Client: The target is a glycosyltransferase family 2 protein from Klebsiella.

Target sequence: MSVSIIIPVYNVSSYLEEAINSVLEQISKNDEIIIVNDGSTDDSGEKIDCLYSNHPNVIIIHTTNYGLGGARNNGLKHATKEFVYYFDSDDILSPGLIESFYGFVE

Starting minibinder: QKRRRPYVTLEVNGEEFIIPDKALYKILGLPPPESDEELEKQLPEIRAAVSKKFPGVPYKIEFVED

Co-folded model of the target and the binder:
């Protein structure tokens, strides 16, 4: 079982590290995170590259601004895993959420 | 024209997890349709396969917009 977690990012520099790290703490080696920088005008894009460009489970996509729906669709085009989960970049992933999903659908 | 591509949204403990269009037929063990007409006829089989694979899980079938 594997999941692609799509994280749209638009002008969330102060929230993105805590949000993305809460997801990284729960994924397995077969999962992936797709970060979509939707044309941010703050330093969100630079921050994502600095923090996550070398992580083996993270895919970073930079686009012009398409809005939340467009960013999700752009992330979905790159998703390679069996399931997709959309995660908000100003949120914290509830502890154990991904593990619980896998236990429920196995 | 682009052919309609179904995806399935599963509701698990208040969260939505998606089976994307490109994984759907492999996960369900069904042949992909060759036309929108074939897809329409296949929808009952998709519903049955989802219910069999994920018993008791609420779901909906939607189509990718391009």
């Amino acid at each position: 079982m594997s999941v692609s977690i799509i994280i749209p990012v638009y002008n969330v520099s102060s929230y993105l590290e805590e949000a993305i790290n809460s997801v990284l703490e729960q994924i397995s080696k077969n999962d992936e995170i797709i970060i979509v920088n939707d044309g941010s005008t703050d330093d969100s894009g630079e921050k994502i590259d600095c923090l996550y460009s070398n992580h083996p489970n993270v895919i970073i996509i930079h686009t012009t601004n398409y809005g939340l729906g467009g960013a999700r669709n752009n992330g979905l085009k790159h998703a390679t895993k069996e399931f997709v989960y959309y995660f908000d970049s100003d949120d914290i992933l509830s502890p154990g959420l991904i593990e619980s999903f896998y236990g429920f659908v196995e | 024209q682009k052919r309609r591509r179904p995806y399935v949204t599963l509701e698990v403990n208040g969260e939505e997890f998606i089976i994307p269009d490109k994984a759907l037929y492999k996960i369900l063990g069904l042949p992909p349709p060759e036309s929108d007409e074939e897809l329409e006829k296949q929808l009952p089989e998709i519903r049955a396969a989802v219910s069999k694979k994920f018993p008791g899980v609420p779901y909906k079938i939607e189509f990718v917009e391009d």

Consultant: All structures and binding effects here are predicted by computation rather than measured.

Client: What do the binder replacements E15->A, F17->T, I18->V and F54->W do together?

Consultant: They are predicted to destabilize the complex greatly. No reliable pose emerges, so the new contacts are unknown. Shrinking three residues on binder strand 2 plausibly weakens its hold on target V84, Y85 and L97.

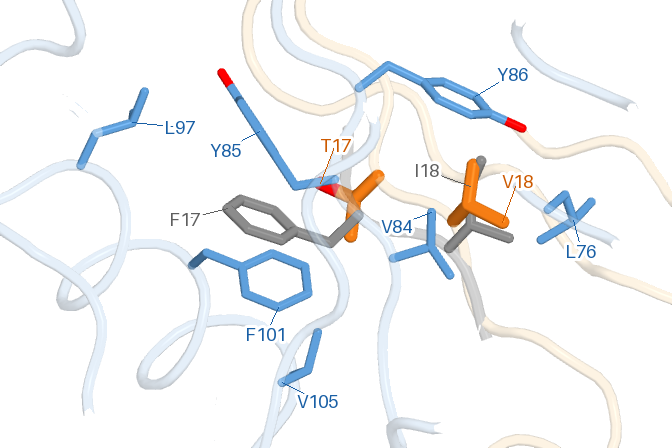
I18->V and F17->T near target V84, Y85 and F101, with old side chains gray, new ones orange and target residues blue. Each close-up shows one of several predicted models, with close polar atoms joined by dashes; only those that persist from model to model count as bonds in the text.

Client: And E16->L, F17->R and K22->L?

Consultant: This variant is far inferior by the score. The binder shifts, and R17 lies against target F83, F101 and F104, a hydrophobic setting that probably suits its charge poorly. L22 cannot make lysine's hydrogen bonds to the target backbone at K77 and A79.

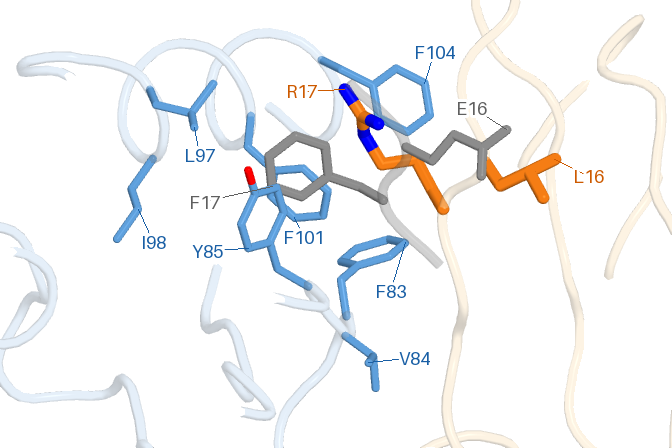
F17->R and E16->L near target F83, Y85 and F101.

Client: What about E15->D, K22->L, A23->L and F54->Y?

Consultant: A large destabilization is predicted. Binder D15 and Y54 preserve the old contacts, but L22 loses its hydrogen bonds and L23 only grazes target T80, K81 and E82. Losing the lysine is a plausible but unisolated cause.

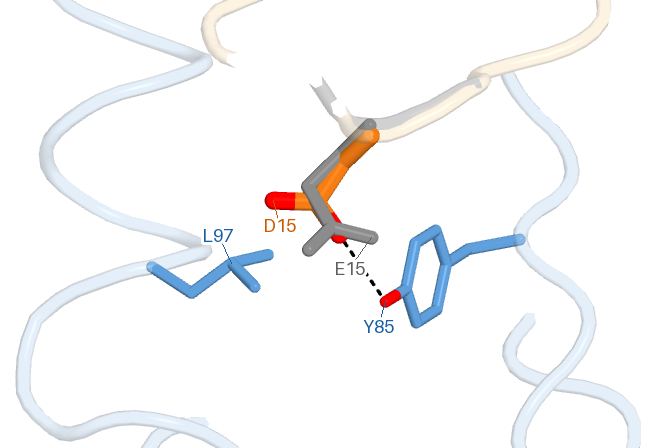
E15->D beside target Y85 and L97.

Client: What does F17->W do alone?

Consultant: It is predicted to stabilize the complex, and this variant becomes the parent. Tryptophan keeps phenylalanine's contacts with target Y85, L97, I98 and F101 and also reaches V3. Its larger ring system probably fills this hydrophobic pocket better.

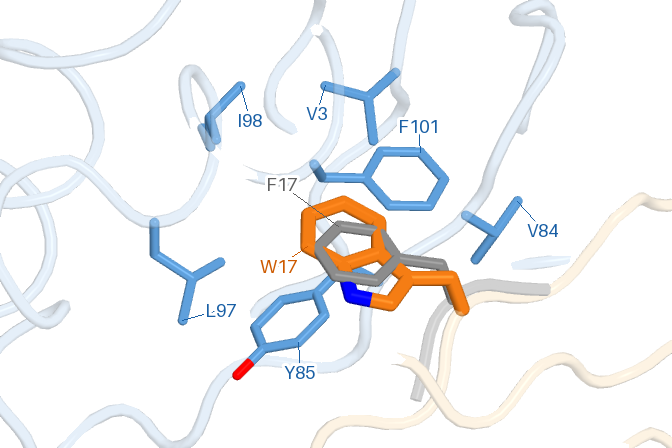
F17->W among target V3, Y85, L97, I98 and F101.

Client: How about P6->A, I27->M, P31->V and V64->L?

Consultant: The variant is superior by the score, and all four carry forward. On binder strand 3, L64 reaches target N73 and K77, where the shorter valine made no lasting contact. That may help, though the credit cannot be separated. M27 touches target E82 and F83 as isoleucine did, while positions 6 and 31 stay off the interface.

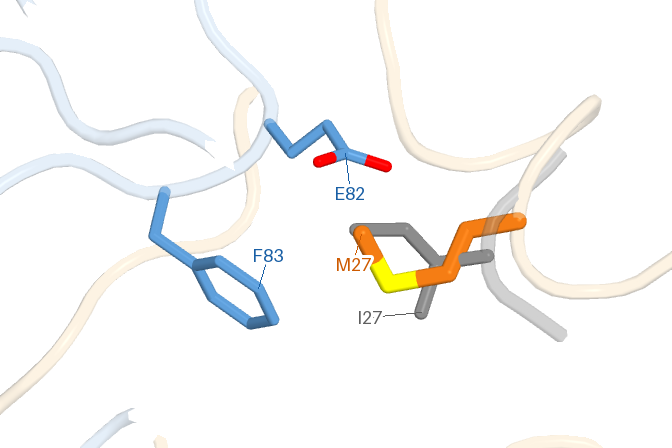
I27->M beside target E82 and F83.

Client: And D36->N, Q42->L and Y59->F?

Consultant: These are predicted to stabilize the complex and join the parent. None holds a contact with the target before or after, so the effect may be indirect. Elsewhere, binder P20 gains target E82, L64 gains target L76, and the E65 backbone hydrogen-bonds to target K77.

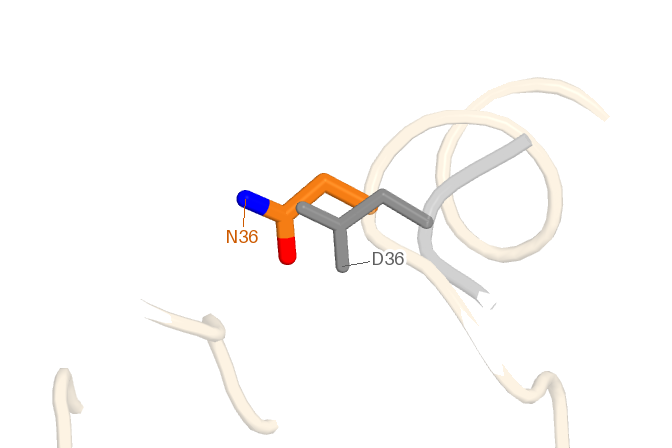
D36->N, with no target residue close enough to draw.

Client: What happens with V12->S, W17->Y and L64->D?

Consultant: The complex is predicted to be much less stable. Binder S12 still meets target F101 and F104, but offers those rings a polar group. Y17 retains only target Y85 and F101, and charged D64 leaves the target helix that leucine rested against.

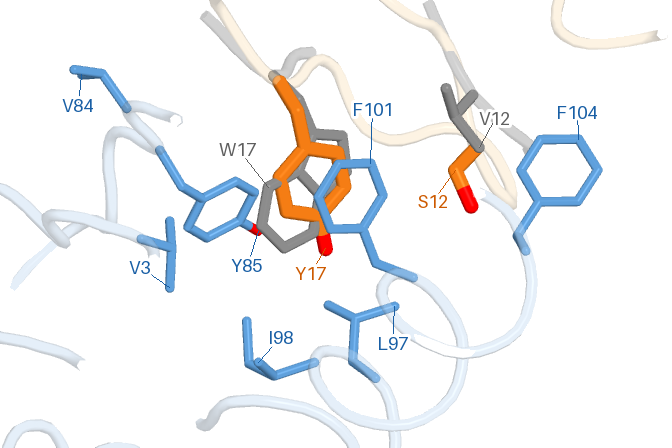
W17->Y and V12->S near target Y85, F101 and F104.

Client: And W17->Y with I18->V, L64->A and E65->Y?

Consultant: By the score, it is far inferior to the parent. Binder Y17 again covers less of the pocket. V18 keeps the backbone hydrogen bond to target V84 but loses isoleucine's packing against V84 and Y86. Binder positions 64 and 65 both disengage.

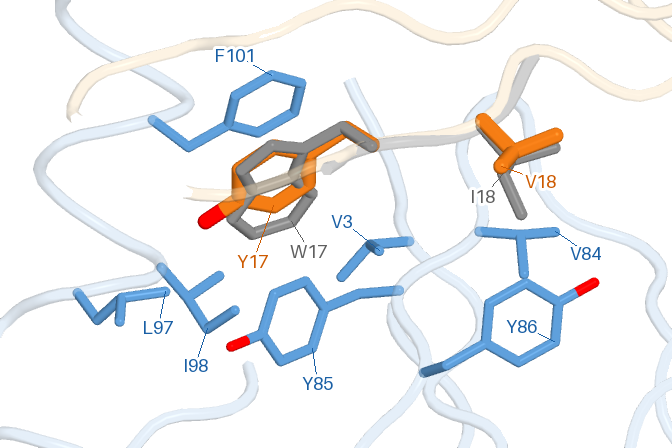
W17->Y and I18->V near target V84, Y85 and Y86.

Client: What about N13->T, E15->F and A23->V?

Consultant: They are predicted to destabilize the complex. Binder F15 still lies against target Y85 and L97 but cannot make glutamate's hydrogen bond to Y85, which may matter. V23 keeps touching target E82, and T13 loses a marginal contact with target S100.

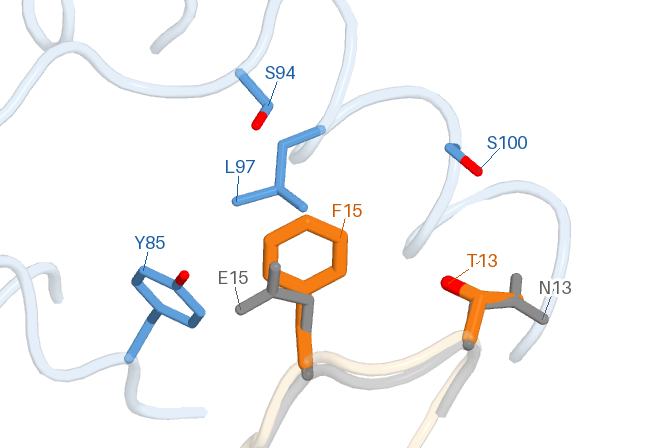
E15->F and N13->T near target Y85, L97 and S100.

Client: How do V12->A, W17->I and I18->W fare?

Consultant: They are far inferior by the score. Binder A12 loses target F101, and I17 trades most of tryptophan's pocket for target F83 and F104. W18 retains isoleucine's contacts, so the smaller side chains are likelier culprits.

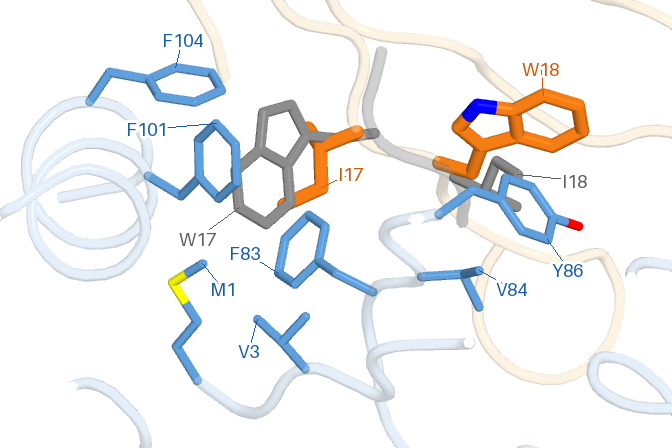
W17->I and I18->W near target F83, V84, Y86 and F101.

Client: And Y7->F alone?

Consultant: Predicted stability is essentially unchanged, so the parent keeps Y7. Either ring on binder strand 1 rests against target L76, suggesting the hydroxyl adds little.

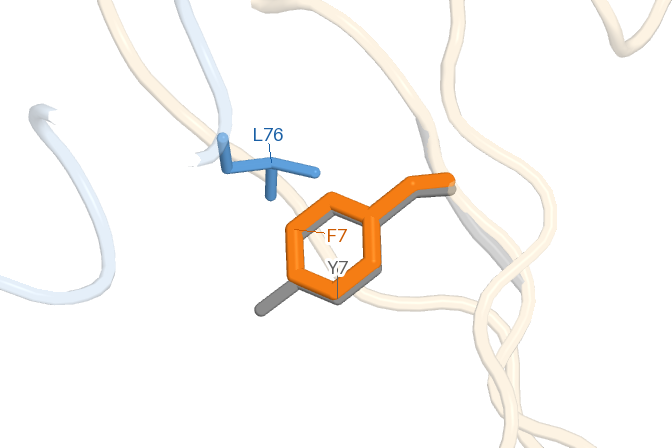
Y7->F beside target L76.

Client: What about L10->R, E15->Y and L64->M?

Consultant: They are predicted to destabilize the complex strongly. Binder R10 brings a charge near hydrophobic target F83, F101 and V105, where leucine merely brushed F83. Y15 loses the hydrogen bond to target Y85, and M64 loses target N73. Any of these could contribute.

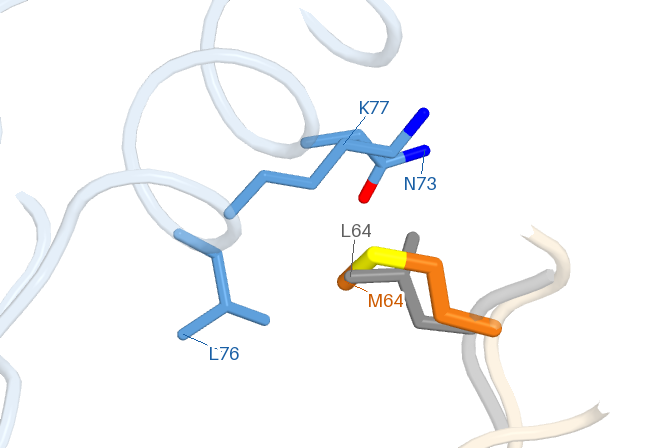
L64->M beside target N73, L76 and K77.

Client: And V12->K, A23->W, F54->I and E65->P?

Consultant: The variant is much inferior by the score. Binder W23 adds hydrogen bonds to the target backbone at T80 and K81, but K22 loses its own. K12 loses target F101, I54 lacks phenylalanine's contacts with target F83 and V105, and P65 disengages from target K77.

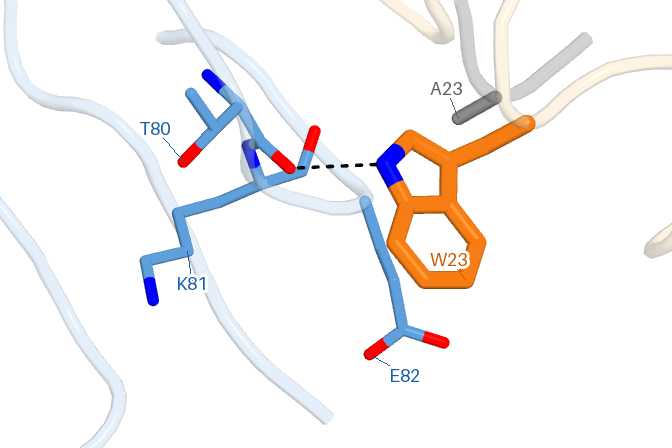
A23->W beside target T80, K81 and E82.

Client: What do Y7->R, N13->S and D66->E do?

Consultant: The prediction is a less stable complex. Binder R7 exchanges packing against target L76 for a hydrogen bond to Y86, while L64 loses target N73 and K77. The new bond apparently fails to compensate. Positions 13 and 66 give up only glancing contacts.

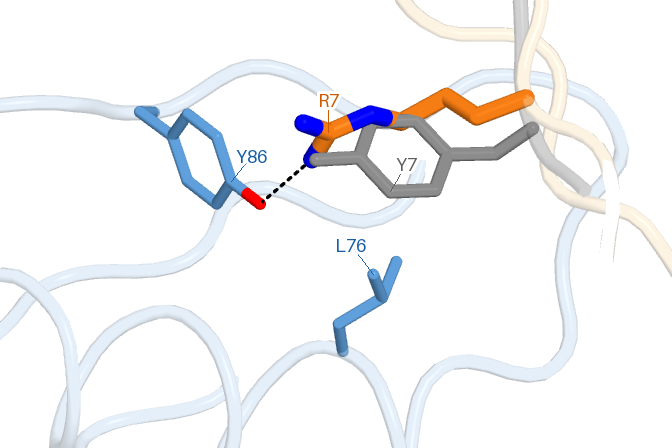
Y7->R near target L76 and Y86.

Client: How about Y7->F with E16->L and P20->A?

Consultant: A large destabilization is predicted. Y7->F was neutral alone, and binder position 16 hardly meets the target, so suspicion falls on the loop residue A20. It gains a backbone hydrogen bond to target E82 but loses proline's packing against E82, F83 and V84.

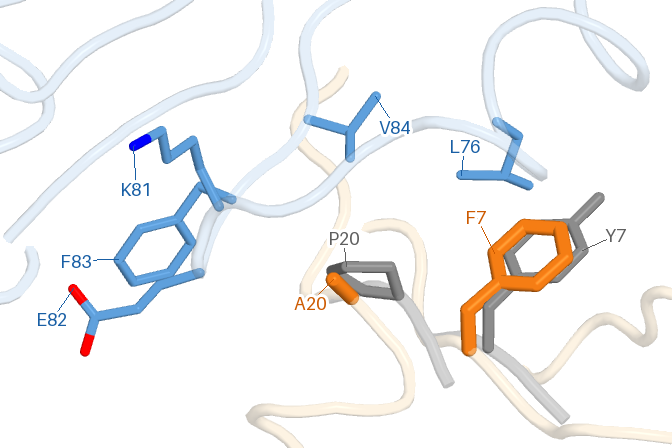
P20->A and Y7->F near target L76, E82, F83 and V84.

Client: And P20->E, M27->V, F54->W and E65->Y?

Consultant: The score ranks this variant as far inferior. Binder E20 also bonds to the backbone of target E82, but puts a negative charge near that glutamate and loses F83. V27 and W54 lose target F83 too, and Y65 only skims target K77.

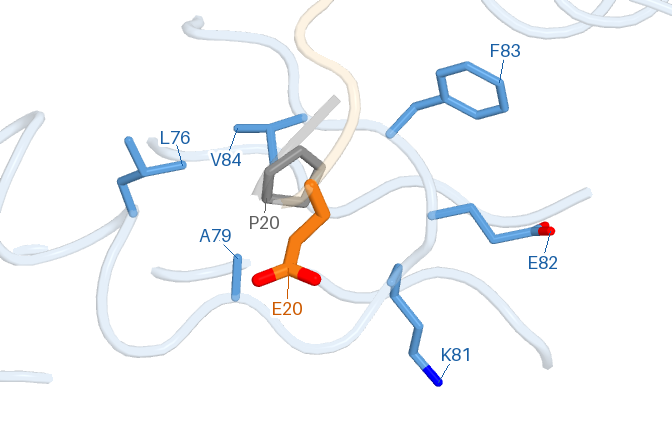
P20->E near target A79, E82, F83 and V84.

Client: What about W17->I, I19->R, P20->L and A23->E?

Consultant: These are predicted to destabilize the complex severely. With no trustworthy pose, the explanation is tentative: the binder loses its tryptophan and proline, and charges replace the nonpolar residues that touched target F83 and E82.

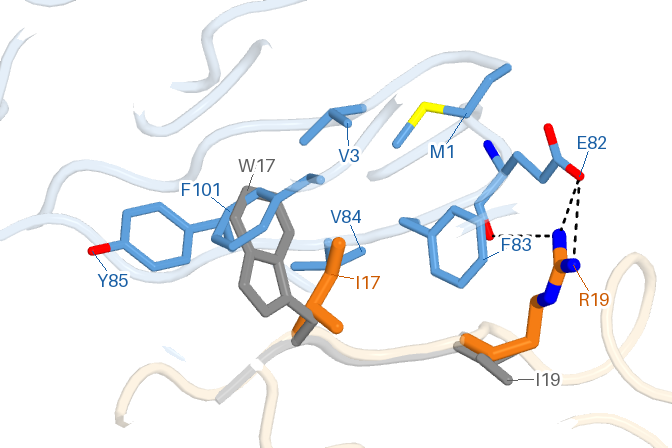
W17->I and I19->R near target V3, F83, Y85 and F101.

Client: And E15->Q alone?

Consultant: It is about equal by the score, so E15 stays. Glutamine keeps the hydrogen bond to target Y85 and the packing against Y85 and L97, suggesting the negative charge is dispensable.

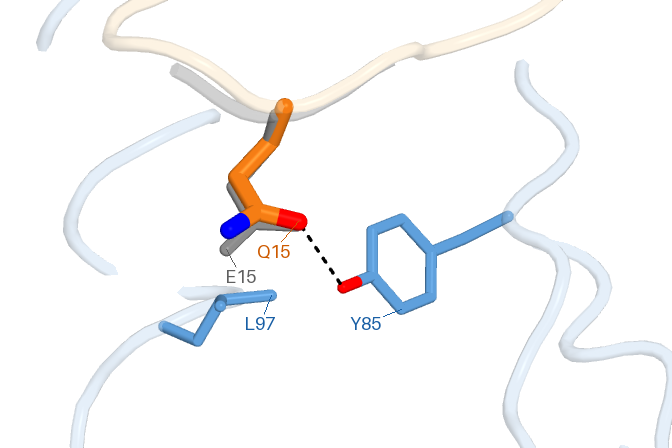
E15->Q beside target Y85 and L97.

Client: Which design is best overall?

Consultant: The current parent, which carries P6->A, F17->W, I27->M, P31->V, D36->N, Q42->L, Y59->F and V64->L. It is far superior to the start by the score, with a confidently predicted interface.

Final sequence: QKRRRAYVTLEVNGEEWIIPDKALYKMLGLVPPESNEELEKLLPEIRAAVSKKFPGVPFKIEFLED

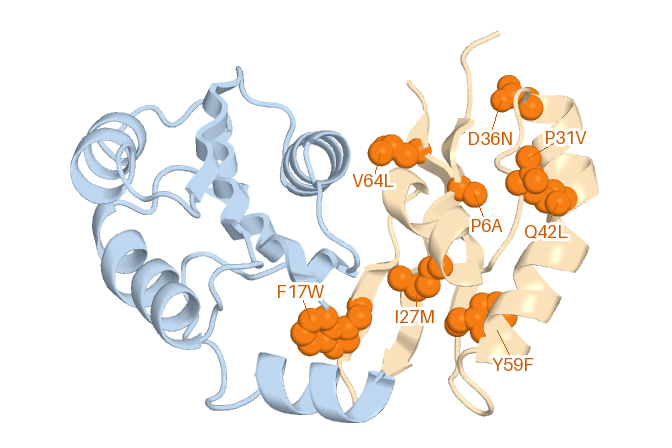
The final complex, with the target pale blue, the binder pale orange and changed side chains as orange spheres.

Client: What does this target want from a binder?

Consultant: The predictions favor a strand that pairs with target V84 through the backbone of binder I18, beside a large aromatic at 17. Tryptophan there, reaching target V3, Y85, L97, I98 and F101, is the only gain isolated to one replacement. Position 15 suits a hydrogen-bond partner for target Y85, either glutamate or glutamine.

Around that strand, they favor nonpolar binder residues: V12 against target F101 and F104, and I19, P20, M27 and F54 around target F83. At the target's N73 to A79 stretch, they favor tyrosine or phenylalanine at binder position 7, leucine at 64, and K22 bonding to the target backbone.

They disfavor smaller residues at 17, charges against the hydrophobic patch, and trading packing for a new hydrogen bond. These cautions come from combined replacements, so each is less certain individually.